A phenylalanine at the end of a helix is the only aromatic residue in this binding site on 50S ribosomal protein L22 from Candidatus Legionella polyplacis. Around it lie aliphatic side chains, a proline and several polar or charged groups.

Target sequence: MEVKVKLKNAPISAQKCKLIVNVIRNKTLSDSINILRFLPKKGARILLKMLESLISNAENNHNIDIDSLKISVIYVNDGIKFKRIVPRAKGRSNKIYKKFCHIVIKASDGGKVN

The starting design is a helical minibinder of 70 residues: PPYAKRLILAMNDKQQEMLLILMPEVIKAGGKESPKEIVEKYAGNFSEKDRRDFVIVLEEFQAYLERRNQ

This is the structural model for those sequences.
């Protein structure tokens, strides 16, 4: 059995998000949640909310044993990018980029199709 | 704020990448290896100060895990 969640245009760059994604790939949901709750990072908070939504879907729509779920697929793609002008000094400004990403998480319990 | 949280927020990208490698190892060890042993095993190329910081963070993480399991 597989449960999926997607988040489009998460307010974090794909590069920053991938660091955390690589750590939790193929971990149980429980281990992943423990890691994500402990880290004081924006990417960890975003991913934690996604895992909470995944659990809710699993309980409500699929009758899945949550304790058996592992993150089987997780990936991040680049999203939109905004050029922002940030005032620094009088008459001067810096350009920064506001980057977004798309995140997909799938969790599986080992599946009927093994 | 907790000391470990301040240390994590001050870490650069390479330190954060290493910490993210170490945290799952603390979970897998289940108390059989200390955070110090785990840091020595994986983070030998980091400075002594960085390794001490990793140990402090992992000890707090281990305590967090124990509280959750109780």

All structures and binding outcomes here come from computation, and none has been measured. That phenylalanine is target F38, and the binder meets the site with helices 1, 2 and 4. Substitutions always refer to the binder, and each mutant is made from and compared with the incumbent, the best design so far.

What does F61Y do in helix 4?

Result: The mutant ranks worse, and the starting design stays. Tyrosine touches target I35 and F38 just as phenylalanine does. The contacts do not explain the loss, though a hydroxyl may be costly in such nonpolar surroundings.

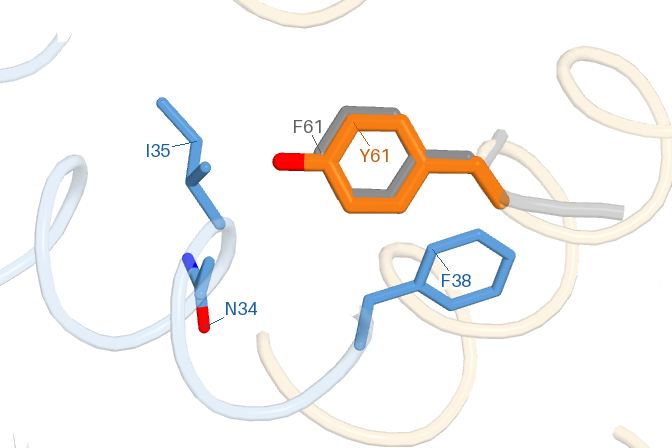
F61Y near target N34, I35 and F38, with the old side chain gray, the new one orange and target residues blue. Here and below, any dashes link polar atoms that lie close in one sampled model; the discussion ignores those that don't recur across predictions.

How does P24M in helix 2 compare?

Result: The predicted gain is large, and this mutant becomes the incumbent. Methionine keeps proline's contacts with target V23, K27 and I35 and also reaches D31. Elsewhere, binder I8, D13 and F61 gain contacts with target L39, L19 and N34, respectively. A longer, flexible side chain probably fills this spot better, and removing proline may help the helix settle.

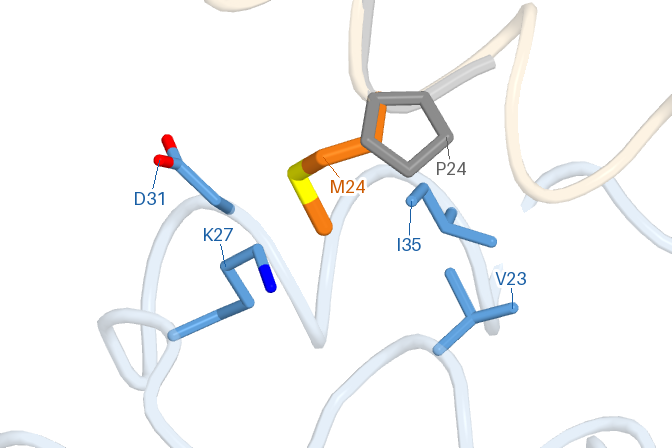
P24M with target V23, K27, D31 and I35.

What happens with L9R in helix 1?

Result: Predicted binding is unchanged, so leucine stays. Arginine rests against target P40 as leucine does, perhaps using the hydrocarbon part of its side chain.

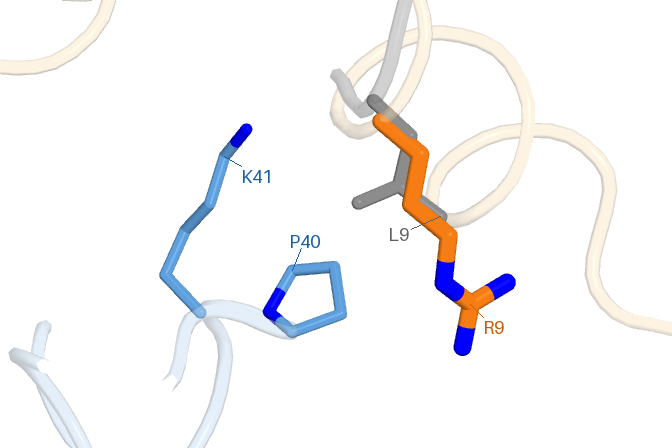
L9R beside target P40 and K41.

Does R68K in helix 4 make a difference?

Result: The mutant ranks about the same and is set aside. Lysine preserves both the hydrogen bond to target N34 and the positive charge close to target R37. Binder Q16 loses its hydrogen bond to target K41 at no evident cost.

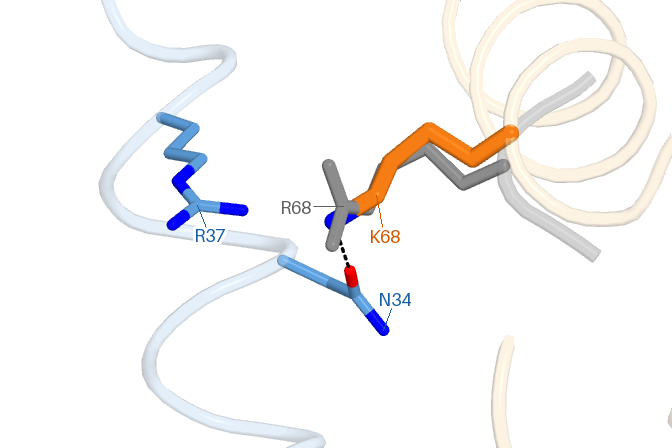
R68K near target N34 and R37.

How does L9H fare?

Result: The predicted effect is neutral, and the incumbent holds. Histidine takes over leucine's contact with target P40, which suggests this position is undemanding. Binder I8 loses touch with target F38 and L39, and the hydrogen bond from binder Q16 disappears again.

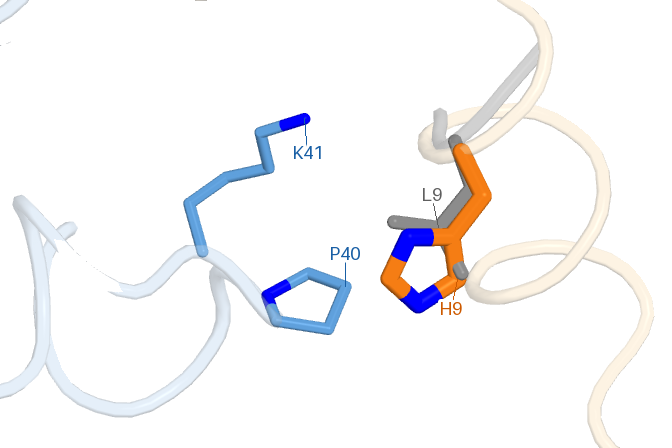
L9H beside target P40 and K41.

What follows from K5H in helix 1?

Result: Predicted affinity stays about level, so lysine remains. Histidine keeps the contact with target P40 and adds a hydrogen bond to the backbone of target F38, while binder Q16 loses its own. A new hydrogen bond need not pay, since both partners give up bonds to water.

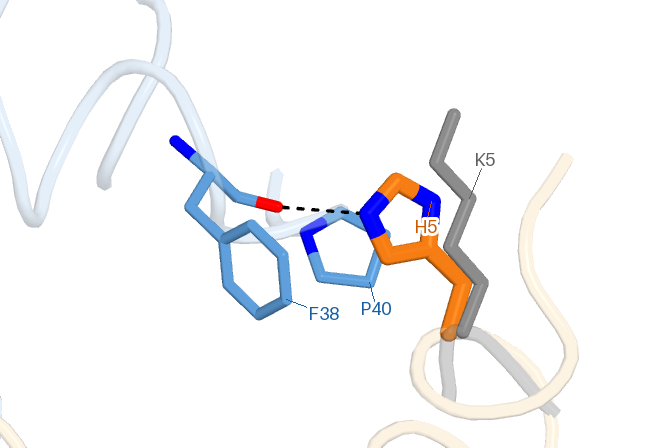
K5H with target F38 and P40.

What is the effect of M23F in helix 2?

Result: Predicted affinity decreases, and methionine is kept. Both side chains touch target I35, F38 and L39, and binder M24 even gains a contact with target I24. With the same partners retained, the likely issue is shape: a rigid ring may fit between them less well than a flexible chain.

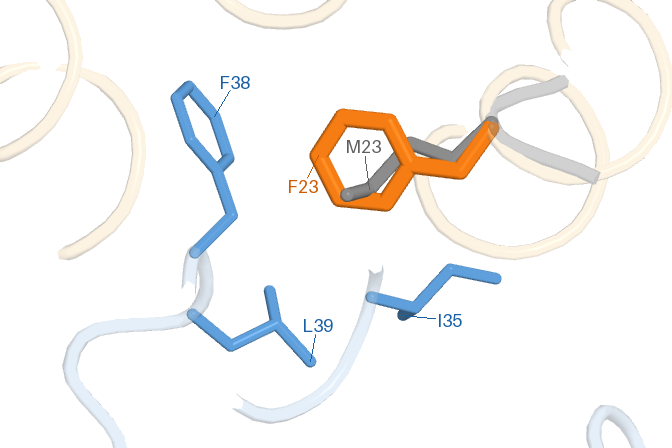
M23F among target I35, F38 and L39.

How does the combination P1Y+I8S+I27R perform?

Result: It ranks far worse and is discarded. Tyrosine gives the binder's previously unengaged first residue a contact with target F38. Serine at position 8 only grazes target P40 and K41, where isoleucine lay against F38, L39 and P40. Arginine at position 27 forms a salt bridge with target D31 and a hydrogen bond to S30, but gives up isoleucine's contact with I35. Binder E60 also leaves target F38. Lost nonpolar packing plausibly outweighs the polar gains, though no single substitution can be blamed.

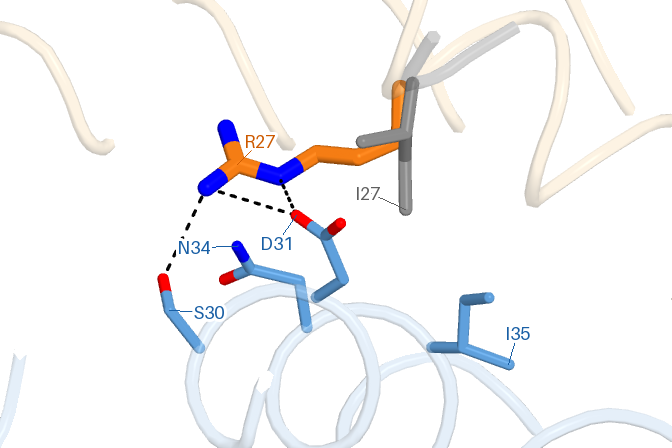
I27R near target S30, D31, N34 and I35.

What about P1S at the binder's N-terminus?

Result: Predicted binding is improved, making this the new incumbent. Neither proline nor serine holds a steady contact with the target, and binder I8 loses its contact with target L39. The contacts leave this gain unexplained.

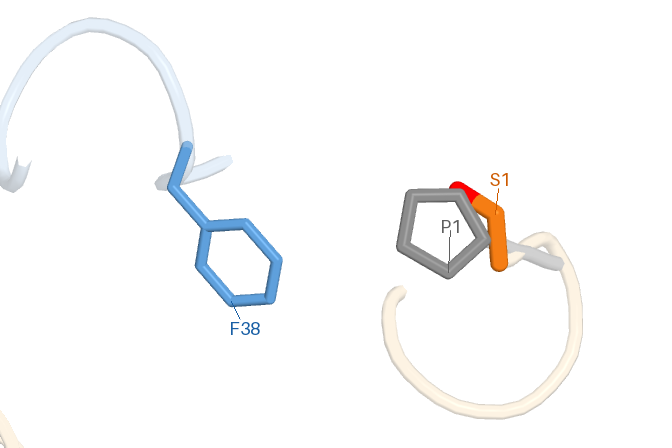
P1S shown with target F38.

What does R68Q do?

Result: There is no clear predicted change, and arginine stays. Glutamine removes the like charge near target R37, but also loses the hydrogen bond to target N34 and only brushes either residue. These effects may cancel, or both may be small.

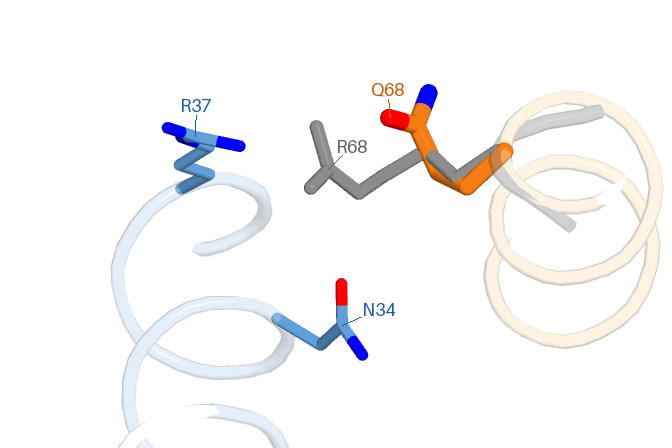
R68Q near target N34 and R37.

Where does K5M rank?

Result: It ranks alongside the incumbent and is not adopted. Methionine touches target F38 as well as P40, which lysine already reaches. Binder I8 regains target L39 while binder L20 loses it, so the packing seems mostly redistributed.

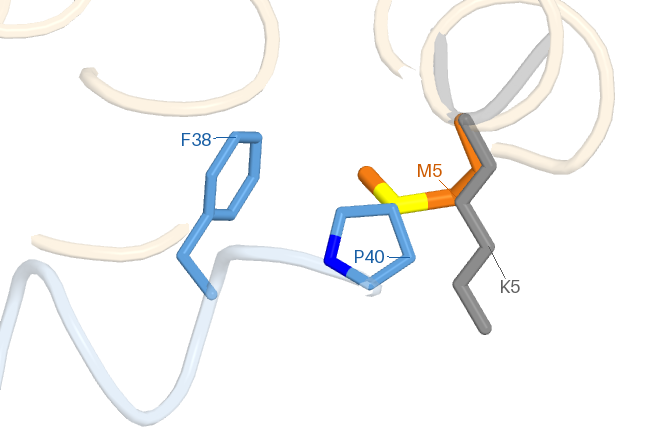
K5M with target F38 and P40.

What happens with K5M+Q16M+E25K?

Result: The predicted effect is positive, and all three substitutions enter the incumbent. Binder M5 again touches target F38 and P40. In helix 2, position 16 trades a hydrogen bond to target K41 for nonpolar contact with L39. Position 25 has no steady target contact before or after, but nearby binder K28 gains a salt bridge to target D31. Binder L20 and Y64 lose target L39 and N34, respectively. K5M alone is neutral, so the other substitutions probably contribute, though their shares cannot be separated.

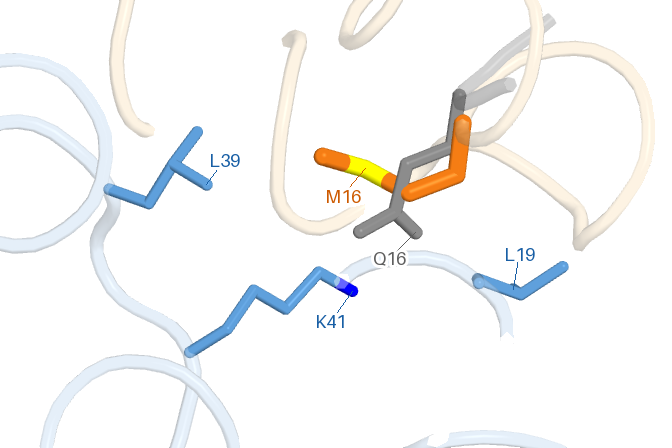
Q16M with target L19, L39 and K41.

How does L65V in helix 4 compare?

Result: Predicted binding is essentially unchanged, and leucine remains. The smaller valine still reaches target N34, and binder Y64 regains its contact there. Leucine's extra length seems unnecessary.

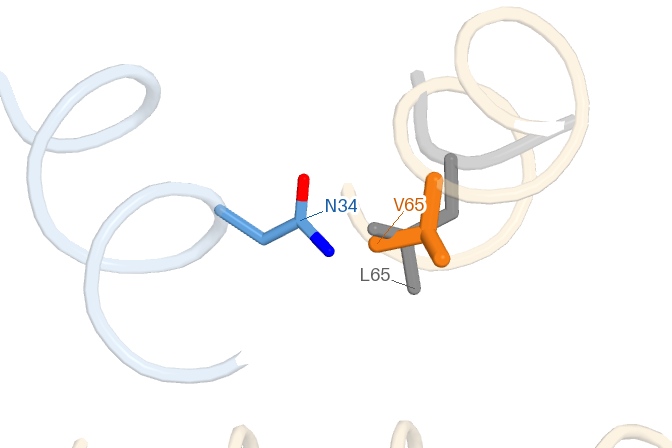
L65V beside target N34.

What comes of L9V+L20M+R68Q?

Result: The mutant ranks about the same and is dropped. Valine maintains the contact with target P40. Methionine in helix 2 keeps leucine's contacts with target L19, I20 and V23 and adds L39, although binder M24 loses target V23. Glutamine removes the like charge beside target R37 and most of the contact with it. Nonpolar coverage stays similar, which may explain the tie.

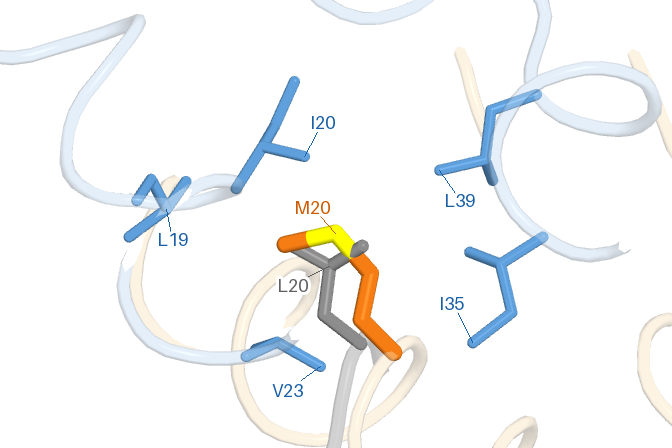
L20M among target L19, I20, V23, I35 and L39.

What does M23K do?

Result: The predicted loss is large, and the mutant is rejected. Methionine nestles among target I35, F38 and L39, whereas the lysine mutant has no reliably predicted bound arrangement, so its contacts cannot be read. Burying a charge among these nonpolar residues is a likely cause.

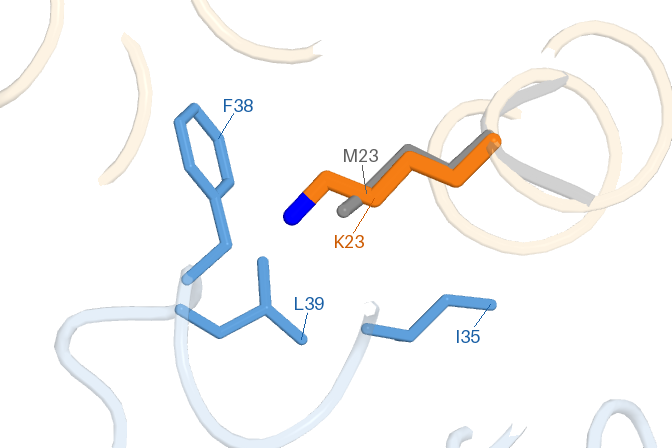
M23K laid onto the earlier design's pose, with target I35, F38 and L39.

How does L9K+D13E+I21P fare?

Result: Predicted affinity holds steady, and the incumbent stands. Lysine retains the contact with target P40. In helix 2, glutamate preserves aspartate's hydrogen bond to target Q15 and contact with L19, while proline rests against target V23, which isoleucine only skims. Binder M16 shifts from target L39 to K41, and binder L20 picks up L39. Proline is apparently tolerated here, at least in this combination.

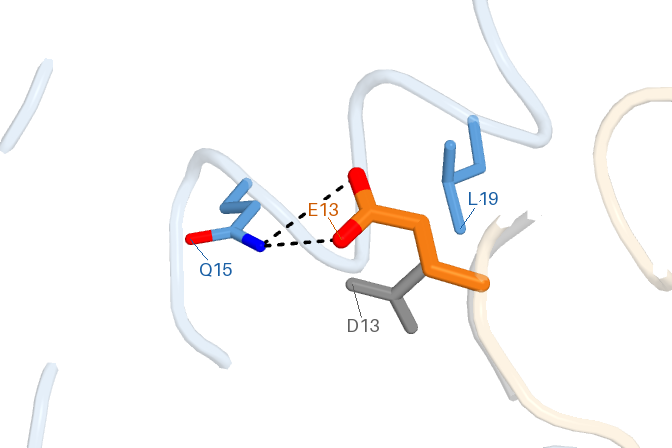
D13E with target Q15 and L19.

What is the effect of the reversion M24P?

Result: Predicted binding is sharply reduced, so methionine stays. Proline still touches target V23, K27 and I35 but falls short of D31. Binder D13 loses target Q15 and L19, and the salt bridge from binder K28 to target D31 breaks. This mirrors P24M and suggests that position 24 influences how much of helix 2 meets the target.

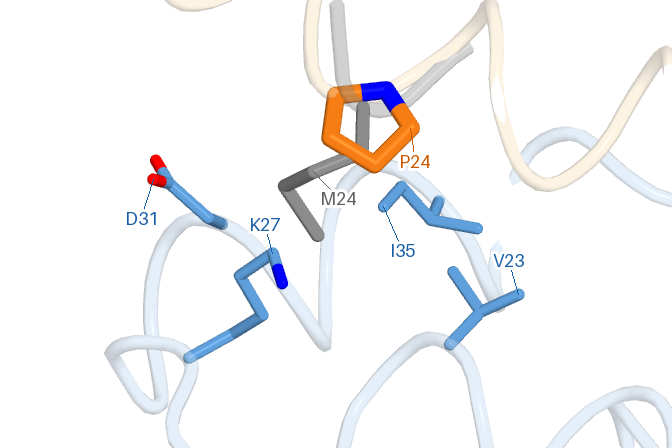
M24P with target V23, K27, D31 and I35.

How does I8V+M23I+L65A perform?

Result: The mutant ranks far worse and is not kept. Valine holds target P40 but loses L39. Isoleucine reaches only I35 of methionine's target partners, and alanine no longer touches target N34. Binder M24 and I27 also lose target D31. Shorter side chains probably leave gaps. M23I is a suspect, given the other results at that position, but it is not tested alone.

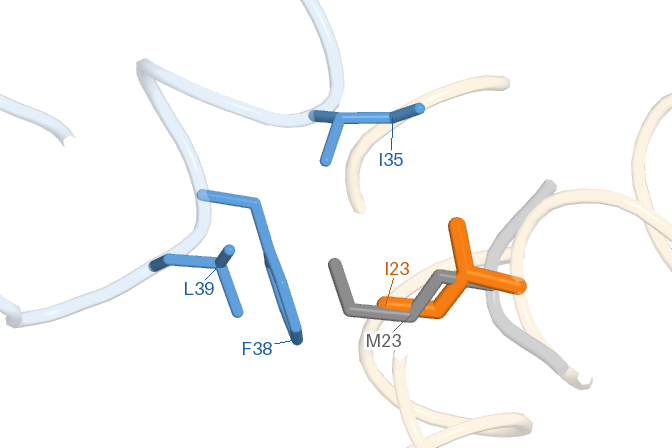
M23I among target I35, F38 and L39.

What does M5L do in helix 1?

Result: The predicted effect is negligible, and methionine remains. Leucine keeps target P40 but loses F38, suggesting that this position's reach to the ring adds little.

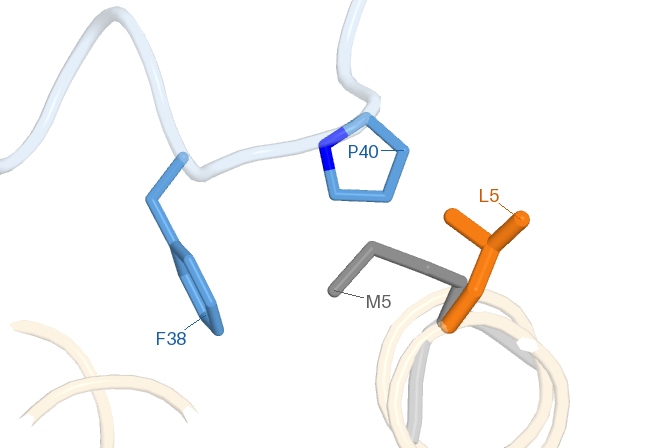
M5L with target F38 and P40.

The best design overall carries P1S+K5M+Q16M+P24M+E25K. It ranks far better than the start, and its interface is predicted with confidence.

Final sequence: SPYAMRLILAMNDKQMEMLLILMMKVIKAGGKESPKEIVEKYAGNFSEKDRRDFVIVLEEFQAYLERRNQ

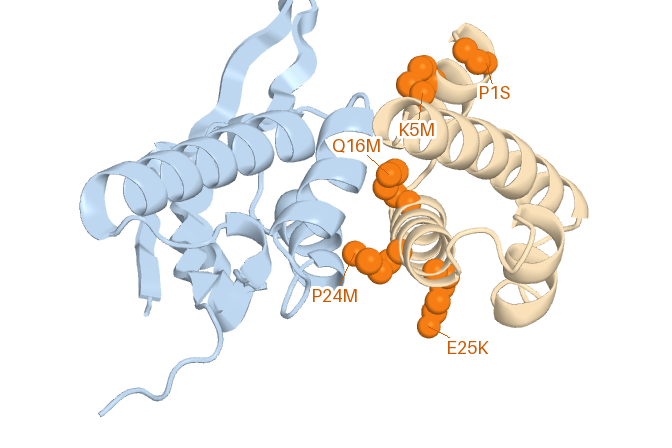
The final complex, with the target pale blue, the binder pale orange and side chains that differ from the start as orange spheres.

The predictions favor well-fitted nonpolar coverage of target V23, I35, F38 and L39. Binder positions 23 and 24 matter most clearly, and methionine is the best residue tried at both. Position 61 prefers phenylalanine to tyrosine against target I35 and F38. Isoleucines at binder 8 and 27 are worth keeping, although that evidence comes only from combined substitutions. Binder M16 and L20 extend the nonpolar surface, while binder D13 and K28 supply polar links to target Q15 and D31. Serine is favored over proline at binder position 1 for no visible reason, and positions 5, 9, 65 and 68 tolerate several side chains.

The predictions argue against lysine or phenylalanine at binder 23, proline at 24, and shortening several interface side chains at once. For this target, they give little reason to trade close nonpolar packing for an extra hydrogen bond or salt bridge.